The binder covers a largely helical surface of a Micrococcus dehydrogenase, where exposed hydrophobic side chains lie among charged and polar ones. The target sequence shown may be a single domain of the protein.

Target: MRGPFSRLRQRRTDERELGTGLWRRGHDRFARALDRYWQVLLDERTPGSLSDAEHNGLVHAGNELTDRLAVVRDLAVRLHAAHPGDDDQHIPPTTAAVHRELSRAAHELAATAQAVAMARRSHGGTAAVGRHAERTLRHVDRAVELAAGL

Starting minibinder: RYRYHRVIAVPADDLPDFLHHHHHHDHDHDYYRDDDGNLYEMIPRGPRMIDGRRVYFFQLIRL

This is the structural model for those sequences.
């Protein structure tokens, strides 16, 4: 189709708003980890060992993580506009802590997705998923707090 | 490539009102429209039994 839903238009919007450097890469890393979380959780081609209650809990956790992608995007757009960082040599010291927290959030979200894959293969439950998801949310919230002090 | 998406859980008792209010069928595709007018592809992912109640899950992918 047309207009605002084309992949080409979304890619140009992302480039315009996020650039092609540090903030774009930080946003995209978080977004890809979130996409992996959903791919693993919703994969109906392979039977998993999650109970319906466990699956429902992970759906809710996933929705919270999706809400945080919007936060990550908004922050990355603002910081790209105010503190461009097209390479590591140009990161202002005052924004480095924000970027570090976003990087930690993306790392924890990747770990969250991996924990879902492991939980689906075993009867070990979903405790690790919850812990990694909580750490992801906490790192995003800390990045917002740090960005407010800039 | 990633896409923003969310999964919603709709109890069976609420399903007729939910579909009436939000669901659109156009050609061979099912769509969800939220209260702000945003359009999503709607993919059924259920049902499941939660606490003895039937709950239908839908994956929503932003268009």
């Amino acid at each position: 189709m047309r207009g605002p839903f084309s992949r080409l238009r979304q890619r140009r919007t992302d480039e315009r708003e996020l650039g092609t450097g540090l903030w774009r890469r930080g946003h995209d890393r978080f977004a890809r980890a979130l996409d992996r979380y959903w791919q693993v959780l919703l994969d109906e081609r392979t039977p998993g060992s999650l109970s319906d209650a466990e699956h429902n809990g992970l759906v809710h956790a996933g929705n919270e993580l999706t809400d945080r992608l919007a936060v990550v995007r908004d922050l990355a757009v603002r910081l790209h506009a105010a503190h461009p960082g097209d390479d590591d040599q140009h990161i202002p010291p005052t924004t480095a802590a924000v970027h570090r927290e976003l990087s930690r959030a993306a790392h924890e979200l990747a770990a969250t997705a991996q924990a879902v894959a492991m939980a689906r293969r075993s009867h070990g439950g979903t405790a690790a998923v919850g812990r990694h998801a909580e750490r992801t949310l906490r790192h995003v919230d800390r990045a917002v707090e740090l960005a407010a002090g800039l | 490539r990633y896409r923003y998406h969310r999964v919603i859980a709709v109890p069976a008792d609420d399903l007729p009102d939910f579909l009436h209010h939000h669901h659109h069928h156009d050609h061979d595709h099912d769509y969800y429209r939220d209260d702000d007018g945003n359009l999503y592809e709607m993919i059924p992912r259920g049902p499941r039994m939660i606490d003895g109640r039937r709950v239908y899950f839908f994956q929503l992918i932003r268009l």

Initially, the binder's first strand runs past target Trp38, Leu42 and Val59, with backbone hydrogen bonds to Asn63 and Thr66. Its N-terminal loop reaches target Asp14 and His27, while its fourth and fifth strands meet the region around Asp52 and Asn56. The structures and every effect on binding described here come from computation, not experiment.

All replacements are in the binder. Each mutant is built on and compared with the reference, the best design up to that point.

## Mutant 1: Tyr2Leu/Arg6His

Tyr2Leu/Arg6His ranks lower than the starting design. Tyr2 hydrogen-bonds to target Asp14 and rests against His27 and Ala31, while Arg6 forms a salt bridge with target Asp67. Leucine has no hydroxyl, and histidine is short and mostly uncharged, so both polar links are probably lost. The mutant cannot be placed reliably enough to check.

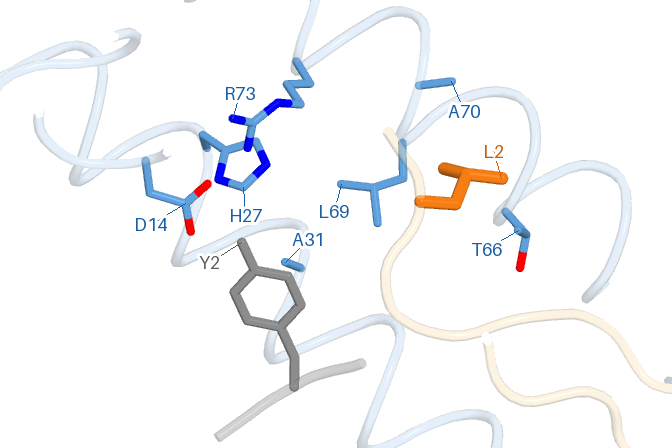
Tyr2Leu is overlaid on the reference pose near target Asp14, His27 and Ala31, with the old side chain gray, the new one orange and target residues blue. These views use one predicted model apiece and draw its polar contacts as dashes; the text counts only contacts that most of the models share.

## Mutant 2: His5Gln/Leu63Ala

With His5Gln/Leu63Ala, predicted affinity is much higher, and this becomes the reference. Gln5 keeps histidine's contact with target Trp38 and its backbone hydrogen bond to Thr66, and adds a hydrogen bond to Asp35. Binder Tyr4 also settles against target Thr66. Binder position 63 makes no lasting contact either way, so the flexible glutamine amide is the likelier cause, though it is not tested alone.

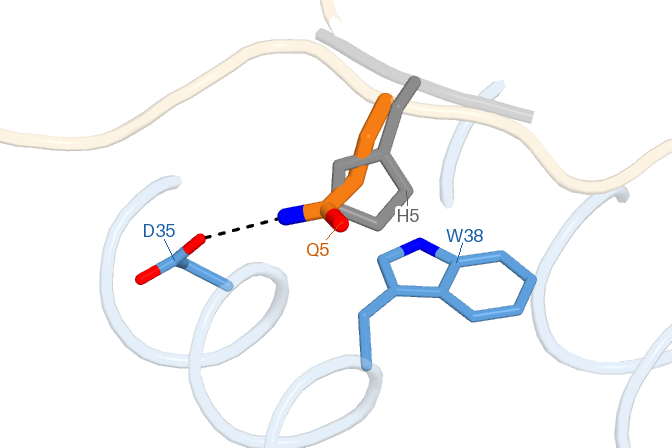
His5Gln is shown with target Asp35 and Trp38.

## Mutant 3: Arg1Gln/Arg48Asp

The predicted effect of Arg1Gln/Arg48Asp is strongly negative, and the binding mode becomes uncertain. Arg1 has no stable partner, but Arg48 lies against target Asp52 and His55, forming a salt bridge with the first and a hydrogen bond with the second. Aspartate would put a negative charge beside that carboxylate, a plausible source of the loss.

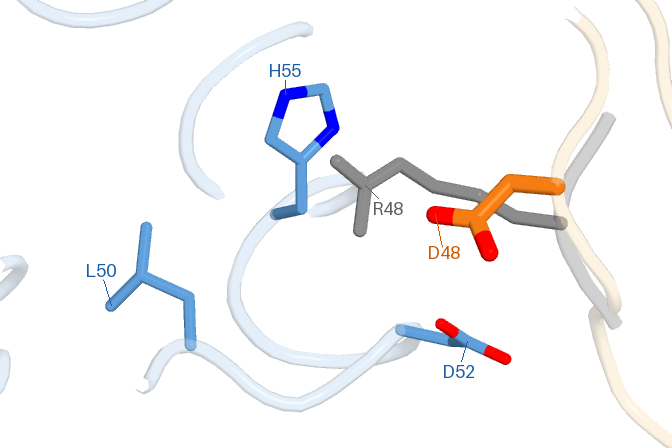
Arg48Asp appears beside target Leu50, Asp52 and His55.

## Mutant 4: Gln5Ile/Ala63Ser

Gln5Ile/Ala63Ser is far less likely to bind, by the model, which finds no dependable placement for it. Isoleucine cannot reproduce the side-chain hydrogen bond from Gln5 to target Asp35. Since binder Ala63 has no regular contact to lose, suspicion falls mainly on position 5.

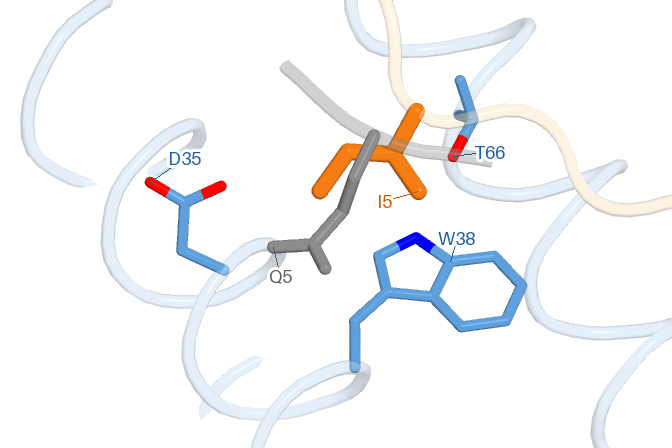
Gln5Ile is drawn among target Asp35, Trp38 and Thr66.

## Mutant 5: Arg3Asn/Arg48Tyr

Arg3Asn/Arg48Tyr ranks far lower. Arg3 only grazes target Asp35, whereas Arg48 is well engaged with Asp52 and His55; neither new side chain holds a contact. The binder shifts, parting Tyr2 from target Ala31 and breaking the bond between Gln5 and target Asp35. Removing positive charge from beside two aspartates may loosen the whole arrangement.

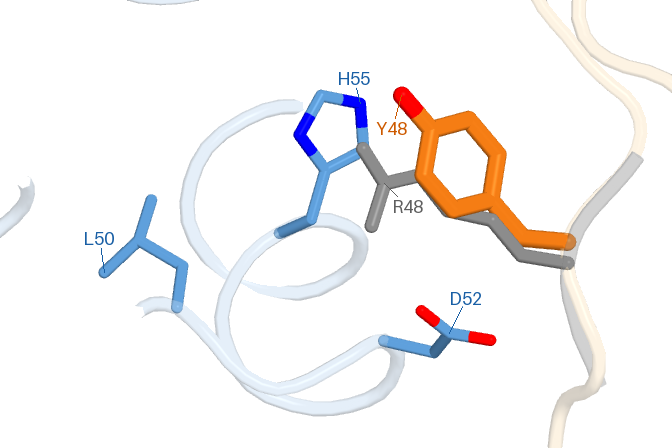
Arg48Tyr is shown near target Leu50, Asp52 and His55.

## Mutant 6: Asn38Thr/Pro44Phe

Asn38Thr/Pro44Phe leaves predicted affinity about the same, so the reference stays. Both positions are on the fourth strand. Position 38 has no persistent contact before or after, and Phe44 gives up only proline's glancing touch on target Glu44. The added aromatic ring finds no partner.

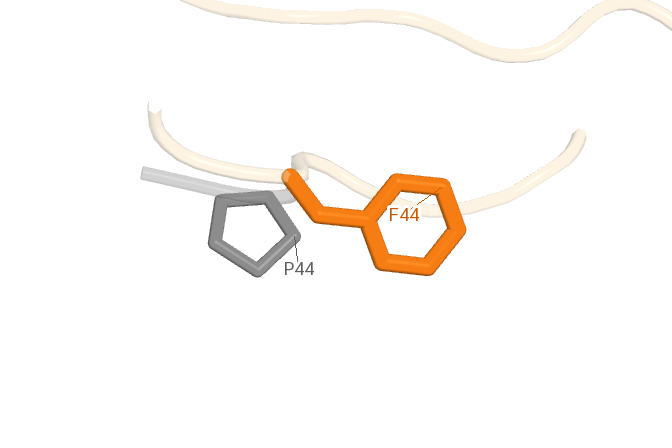
Pro44Phe is shown with no target residue close enough to draw.

## Mutant 7: Arg48Gln/Ala63Val

For Arg48Gln/Ala63Val, the modelled interaction gets much weaker, with no trustworthy pose. Glutamine can still donate hydrogen bonds, but it is shorter than arginine and cannot form the salt bridge to target Asp52. With binder position 63 making no sustained contact in the reference, this suggests that polarity alone is insufficient at 48.

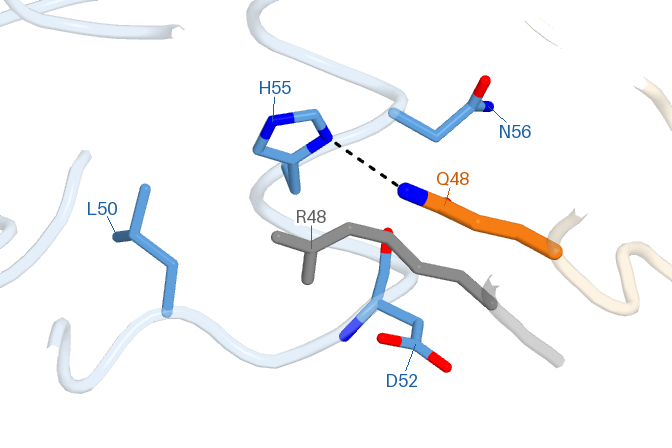
Arg48Gln is drawn with target Leu50, Asp52, His55 and Asn56.

## Mutant 8: Tyr4Ile/Gln5Arg

Tyr4Ile/Gln5Arg has a large negative predicted effect. In the reference, Tyr4 leans on target Thr66, and Gln5 contacts Asp35, Trp38 and Thr66. Arginine might be expected to pair with Asp35, but could be too long for this spot. The pose is unresolved, and losing the neighbouring tyrosine ring may also contribute.

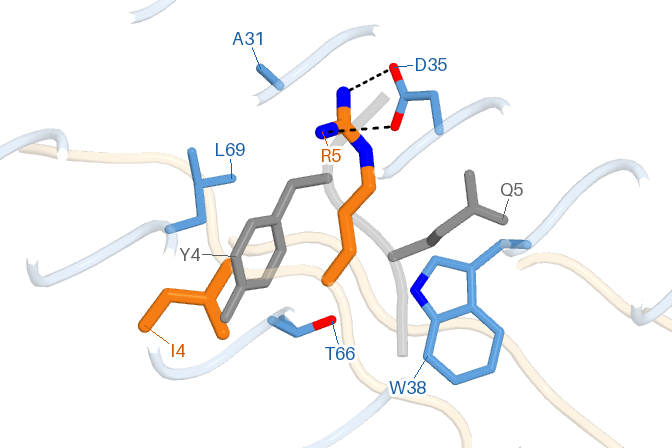
Tyr4Ile and Gln5Arg are shown with target Ala31, Asp35, Trp38, Thr66 and Leu69.

## Mutant 9: Arg1Met/Ala9Pro

Arg1Met/Ala9Pro ranks higher and takes over as the reference. Where Arg1 had no settled contact, Met1 lies against target Arg7 and Gln10; a neutral chain plausibly suits this arginine-rich helix better. Pro9, unlike alanine, brushes target Asn56 and His60. Binder Arg3 also gains a backbone hydrogen bond to target Asp35, and binder Glu41 a salt bridge with target Arg2. Either replacement could be responsible.

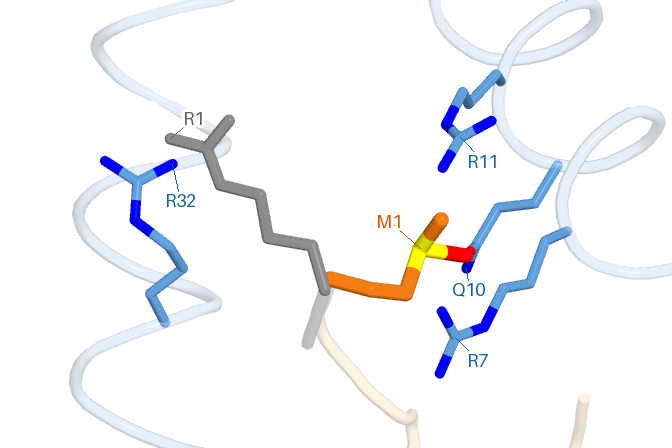
Arg1Met is shown by target Arg7, Gln10, Arg11 and Arg32.

## Mutant 10: Val7Thr/Phe57Met

Predicted affinity is much lower for Val7Thr/Phe57Met, and its position on the target is uncertain. Val7 nestles among target Trp38, Leu42 and Val59, with a backbone hydrogen bond to Asn63, while Phe57 covers target His55, Asn56 and Val59. Threonine brings a hydroxyl into a greasy patch and methionine lacks the flat ring, so both could weaken the packing.

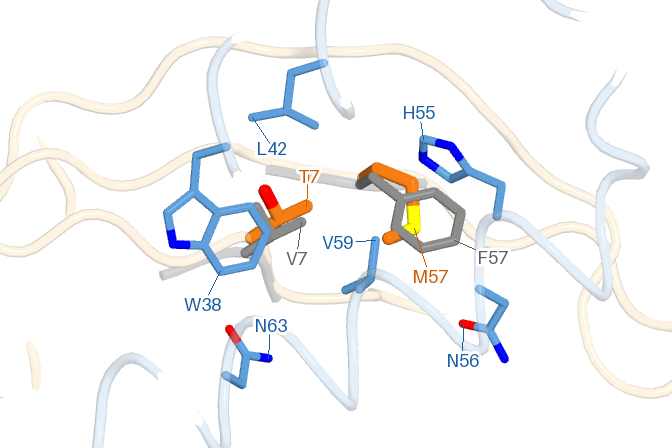
Val7Thr and Phe57Met are overlaid on the reference pose by target Trp38, Leu42, His55, Asn56, Val59 and Asn63.

## Mutant 11: Glu41Met/Phe57Leu

The modelled interaction gets weaker with Glu41Met/Phe57Leu. Met41 trades the salt bridge to target Arg2 for a faint contact with target Met1. Leu57 only skims target His55 and Asn56 and no longer reaches Val59, as though it were too small to stand in for the ring. The two losses cannot be separated.

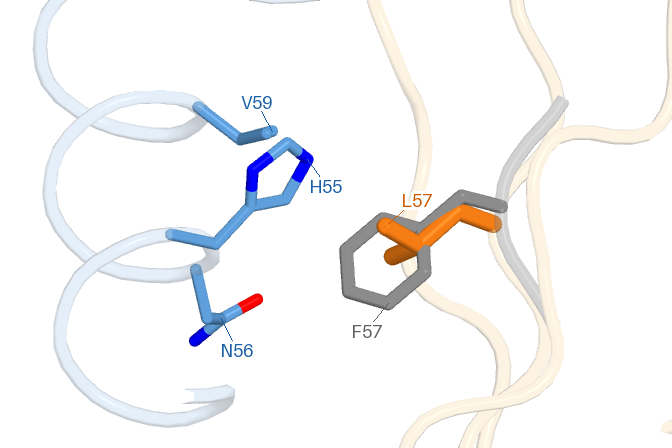
Phe57Leu appears with target His55, Asn56 and Val59.

## Mutant 12: Ile8Leu/His24Phe

Ile8Leu/His24Phe is more likely to bind, by the model, and becomes the reference. Neither strand position keeps a contact with the target, before or after. Elsewhere, binder Tyr31 comes to rest on target Met1, while the binder's own Met1 leaves target Gln10. These contacts do not explain the gain, which may arise indirectly through the binder's fold.

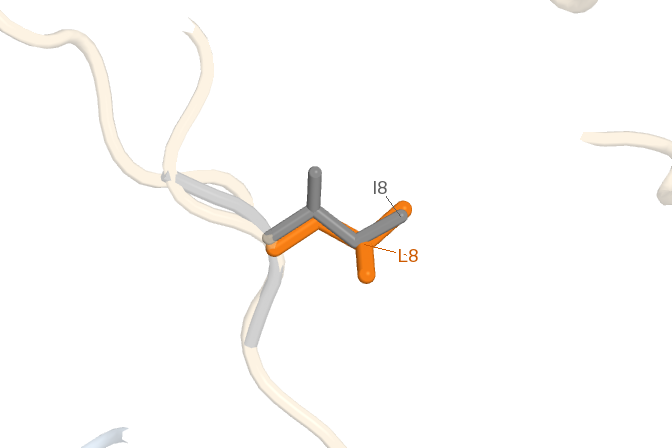
Ile8Leu is shown, with no target residue within drawing range.

## Mutant 13: Glu41Arg/Pro44Arg

Glu41Arg/Pro44Arg ranks about level with the reference and is not kept. By now Glu41 has no lasting target contact, nor does Pro44, and neither arginine acquires one. Binder Arg6 loses its contact with target Thr66, and binder Tyr31 with target Met1, at little apparent cost. The earlier Glu41 salt bridge therefore looks dispensable.

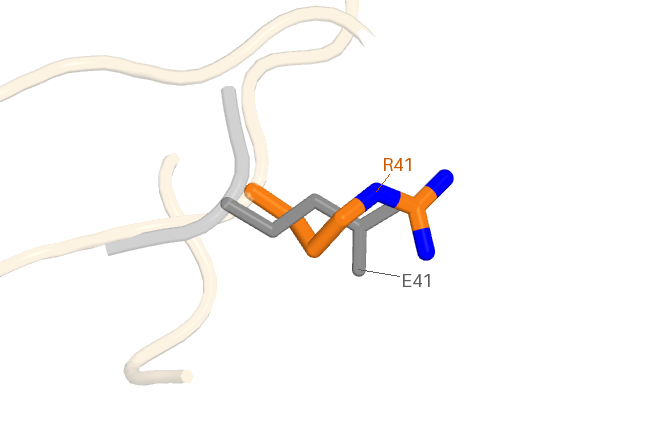
Glu41Arg is shown without target residues, as none lies near enough.

## Mutant 14: Phe57Tyr/Ala63Ile

The predicted effect of Phe57Tyr/Ala63Ile is roughly neutral, and the reference is retained. Tyr57 keeps the ring against target Val59 and now hydrogen-bonds to Asn56. Ile63 meets target Met1, where alanine only grazed target Arg2. The new contacts bring no net gain, perhaps because a hydrogen bond at an exposed site merely replaces one to water.

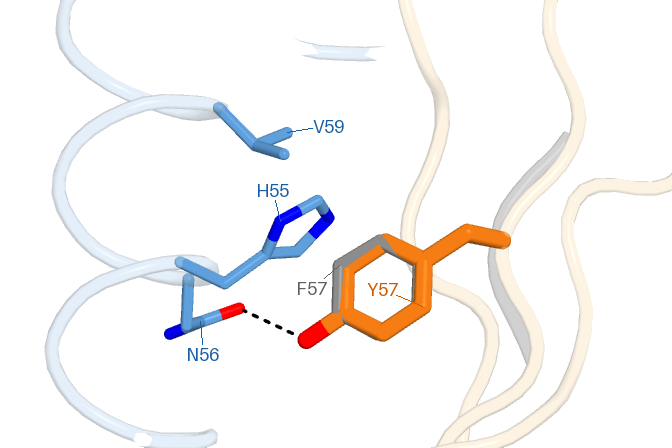
Phe57Tyr is drawn beside target His55, Asn56 and Val59.

## Mutant 15: Tyr2Thr/Phe57Leu

Tyr2Thr/Phe57Leu lowers predicted affinity sharply. In this reference Tyr2 fits against target Gln10, His27 and Ala31 and hydrogen-bonds to Asp14 and Arg73; the short threonine retains only Ala31. Leu57 again makes just marginal contacts. Binder Arg6 picks up target Asn63, but Arg3 and Gln5 both lose their bonds to target Asp35, suggesting that the damage spreads along the chain.

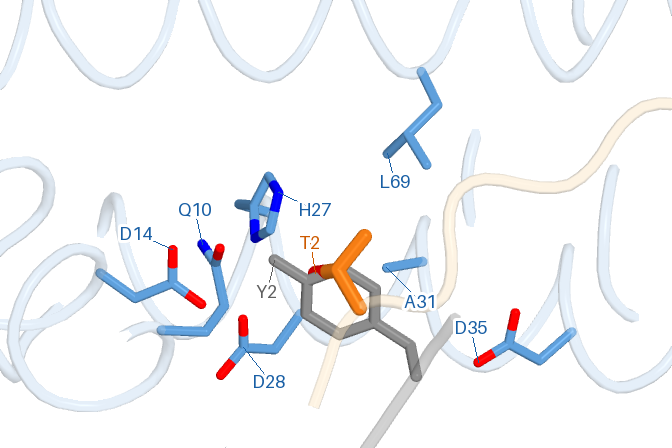
Tyr2Thr is shown amid target residues including Gln10, Asp14, His27, Ala31 and Asp35.

## Mutant 16: Tyr2His/Arg48Tyr

By the model, Tyr2His/Arg48Tyr is much less likely to bind. The binder adopts a different pose, in which His2 retains none of tyrosine's contacts. Tyr48 leaves target Asp52 and His55 to lie on Asn56 and Val59 and hydrogen-bond to Asn63. These new contacts evidently do not make up for losing two widely separated attachment points.

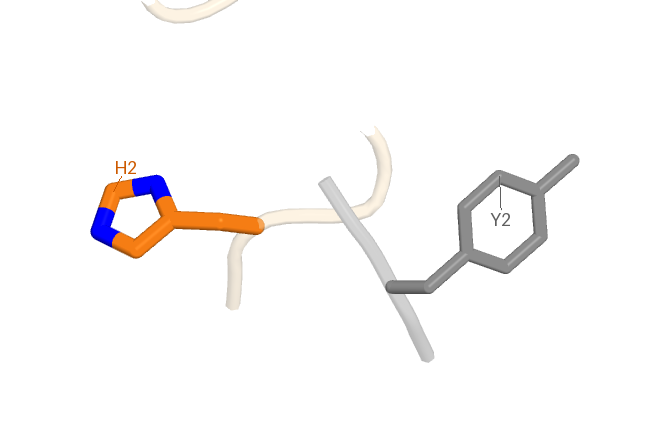
Tyr2His is shown with the old binder laid onto the new pose and no target residue close enough to draw.

## Mutant 17: Tyr4His/Gln5His

Tyr4His/Gln5His ranks far below the reference. His4 sits more firmly on target Leu69 than tyrosine did, and His5 keeps the Trp38 contact and backbone bond to Thr66, but the hydrogen bond to Asp35 goes. Binder Arg3 also loses its salt bridge to that aspartate, and Tyr2 gives up target Gln10 and Arg73 while gaining Asp28. This mirrors mutant 2 and supports a role for the glutamine.

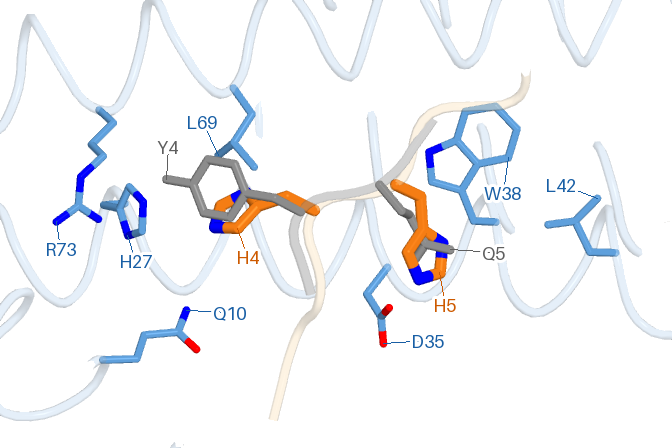
Tyr4His and Gln5His are drawn with target residues including Asp35, Trp38, Leu69 and Arg73.

## Mutant 18: Arg6Asn/Arg48Ser

With Arg6Asn/Arg48Ser, the modelled interaction becomes far weaker, and no convincing pose emerges. Arg6 lies along target Thr66 and pairs with Asp67, while Arg48 pairs with target Asp52. Two short, neutral side chains can supply neither salt bridge, which probably accounts for the drop.

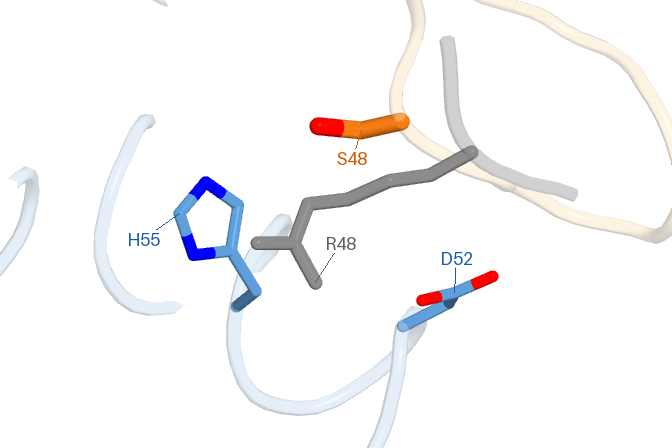
Arg48Ser is overlaid on the reference pose next to target Asp52 and His55.

## What this target wants from a binder

The best design is mutant 12, which carries Arg1Met/His5Gln/Ile8Leu/Ala9Pro/His24Phe/Leu63Ala. It ranks far higher than the start, and its interface is predicted with confidence.

Final sequence: MYRYQRVLPVPADDLPDFLHHHHFHDHDHDYYRDDDGNLYEMIPRGPRMIDGRRVYFFQLIRA

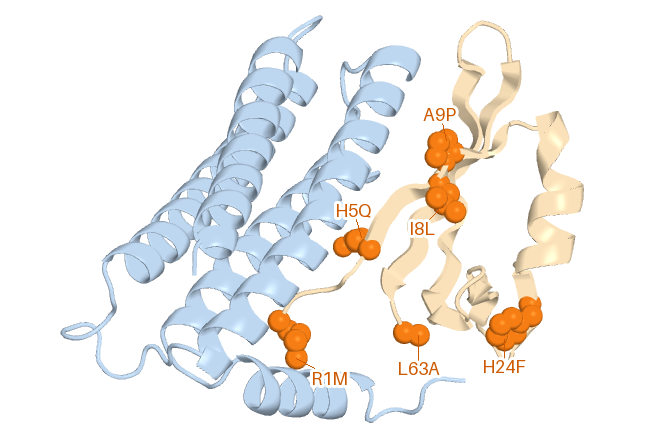
The final complex is shown with the target pale blue, the binder pale orange and the side chains that differ from the start as orange spheres.

The predictions favor a strand held by backbone hydrogen bonds to target Asn63 and Thr66, with a small hydrophobic side chain, Val7, against target Trp38, Leu42 and Val59. Beside it they favor glutamine at binder position 5, sharing target Asp35 with Arg3. Tyrosine at position 2 supplies both a ring for target His27 and Ala31 and hydrogen bonds to Asp14 and Arg73. Position 57 appears to need an aromatic ring over target Val59, either phenylalanine or tyrosine, and methionine at position 1 seems to suit target Arg7.

Arginines at binder positions 6 and 48 match target Asp67 and Asp52. Binder Arg45, Met49, Ile50 and Gln59 also contact the target but remain untested, while positions 38, 41, 44 and 63 look tolerant. Because replacements always come in pairs, these preferences are inferences. They argue against removing the charge at 6 or 48, shrinking the rings at 2 or 57, adding polarity at 7, or giving up the glutamine at 5.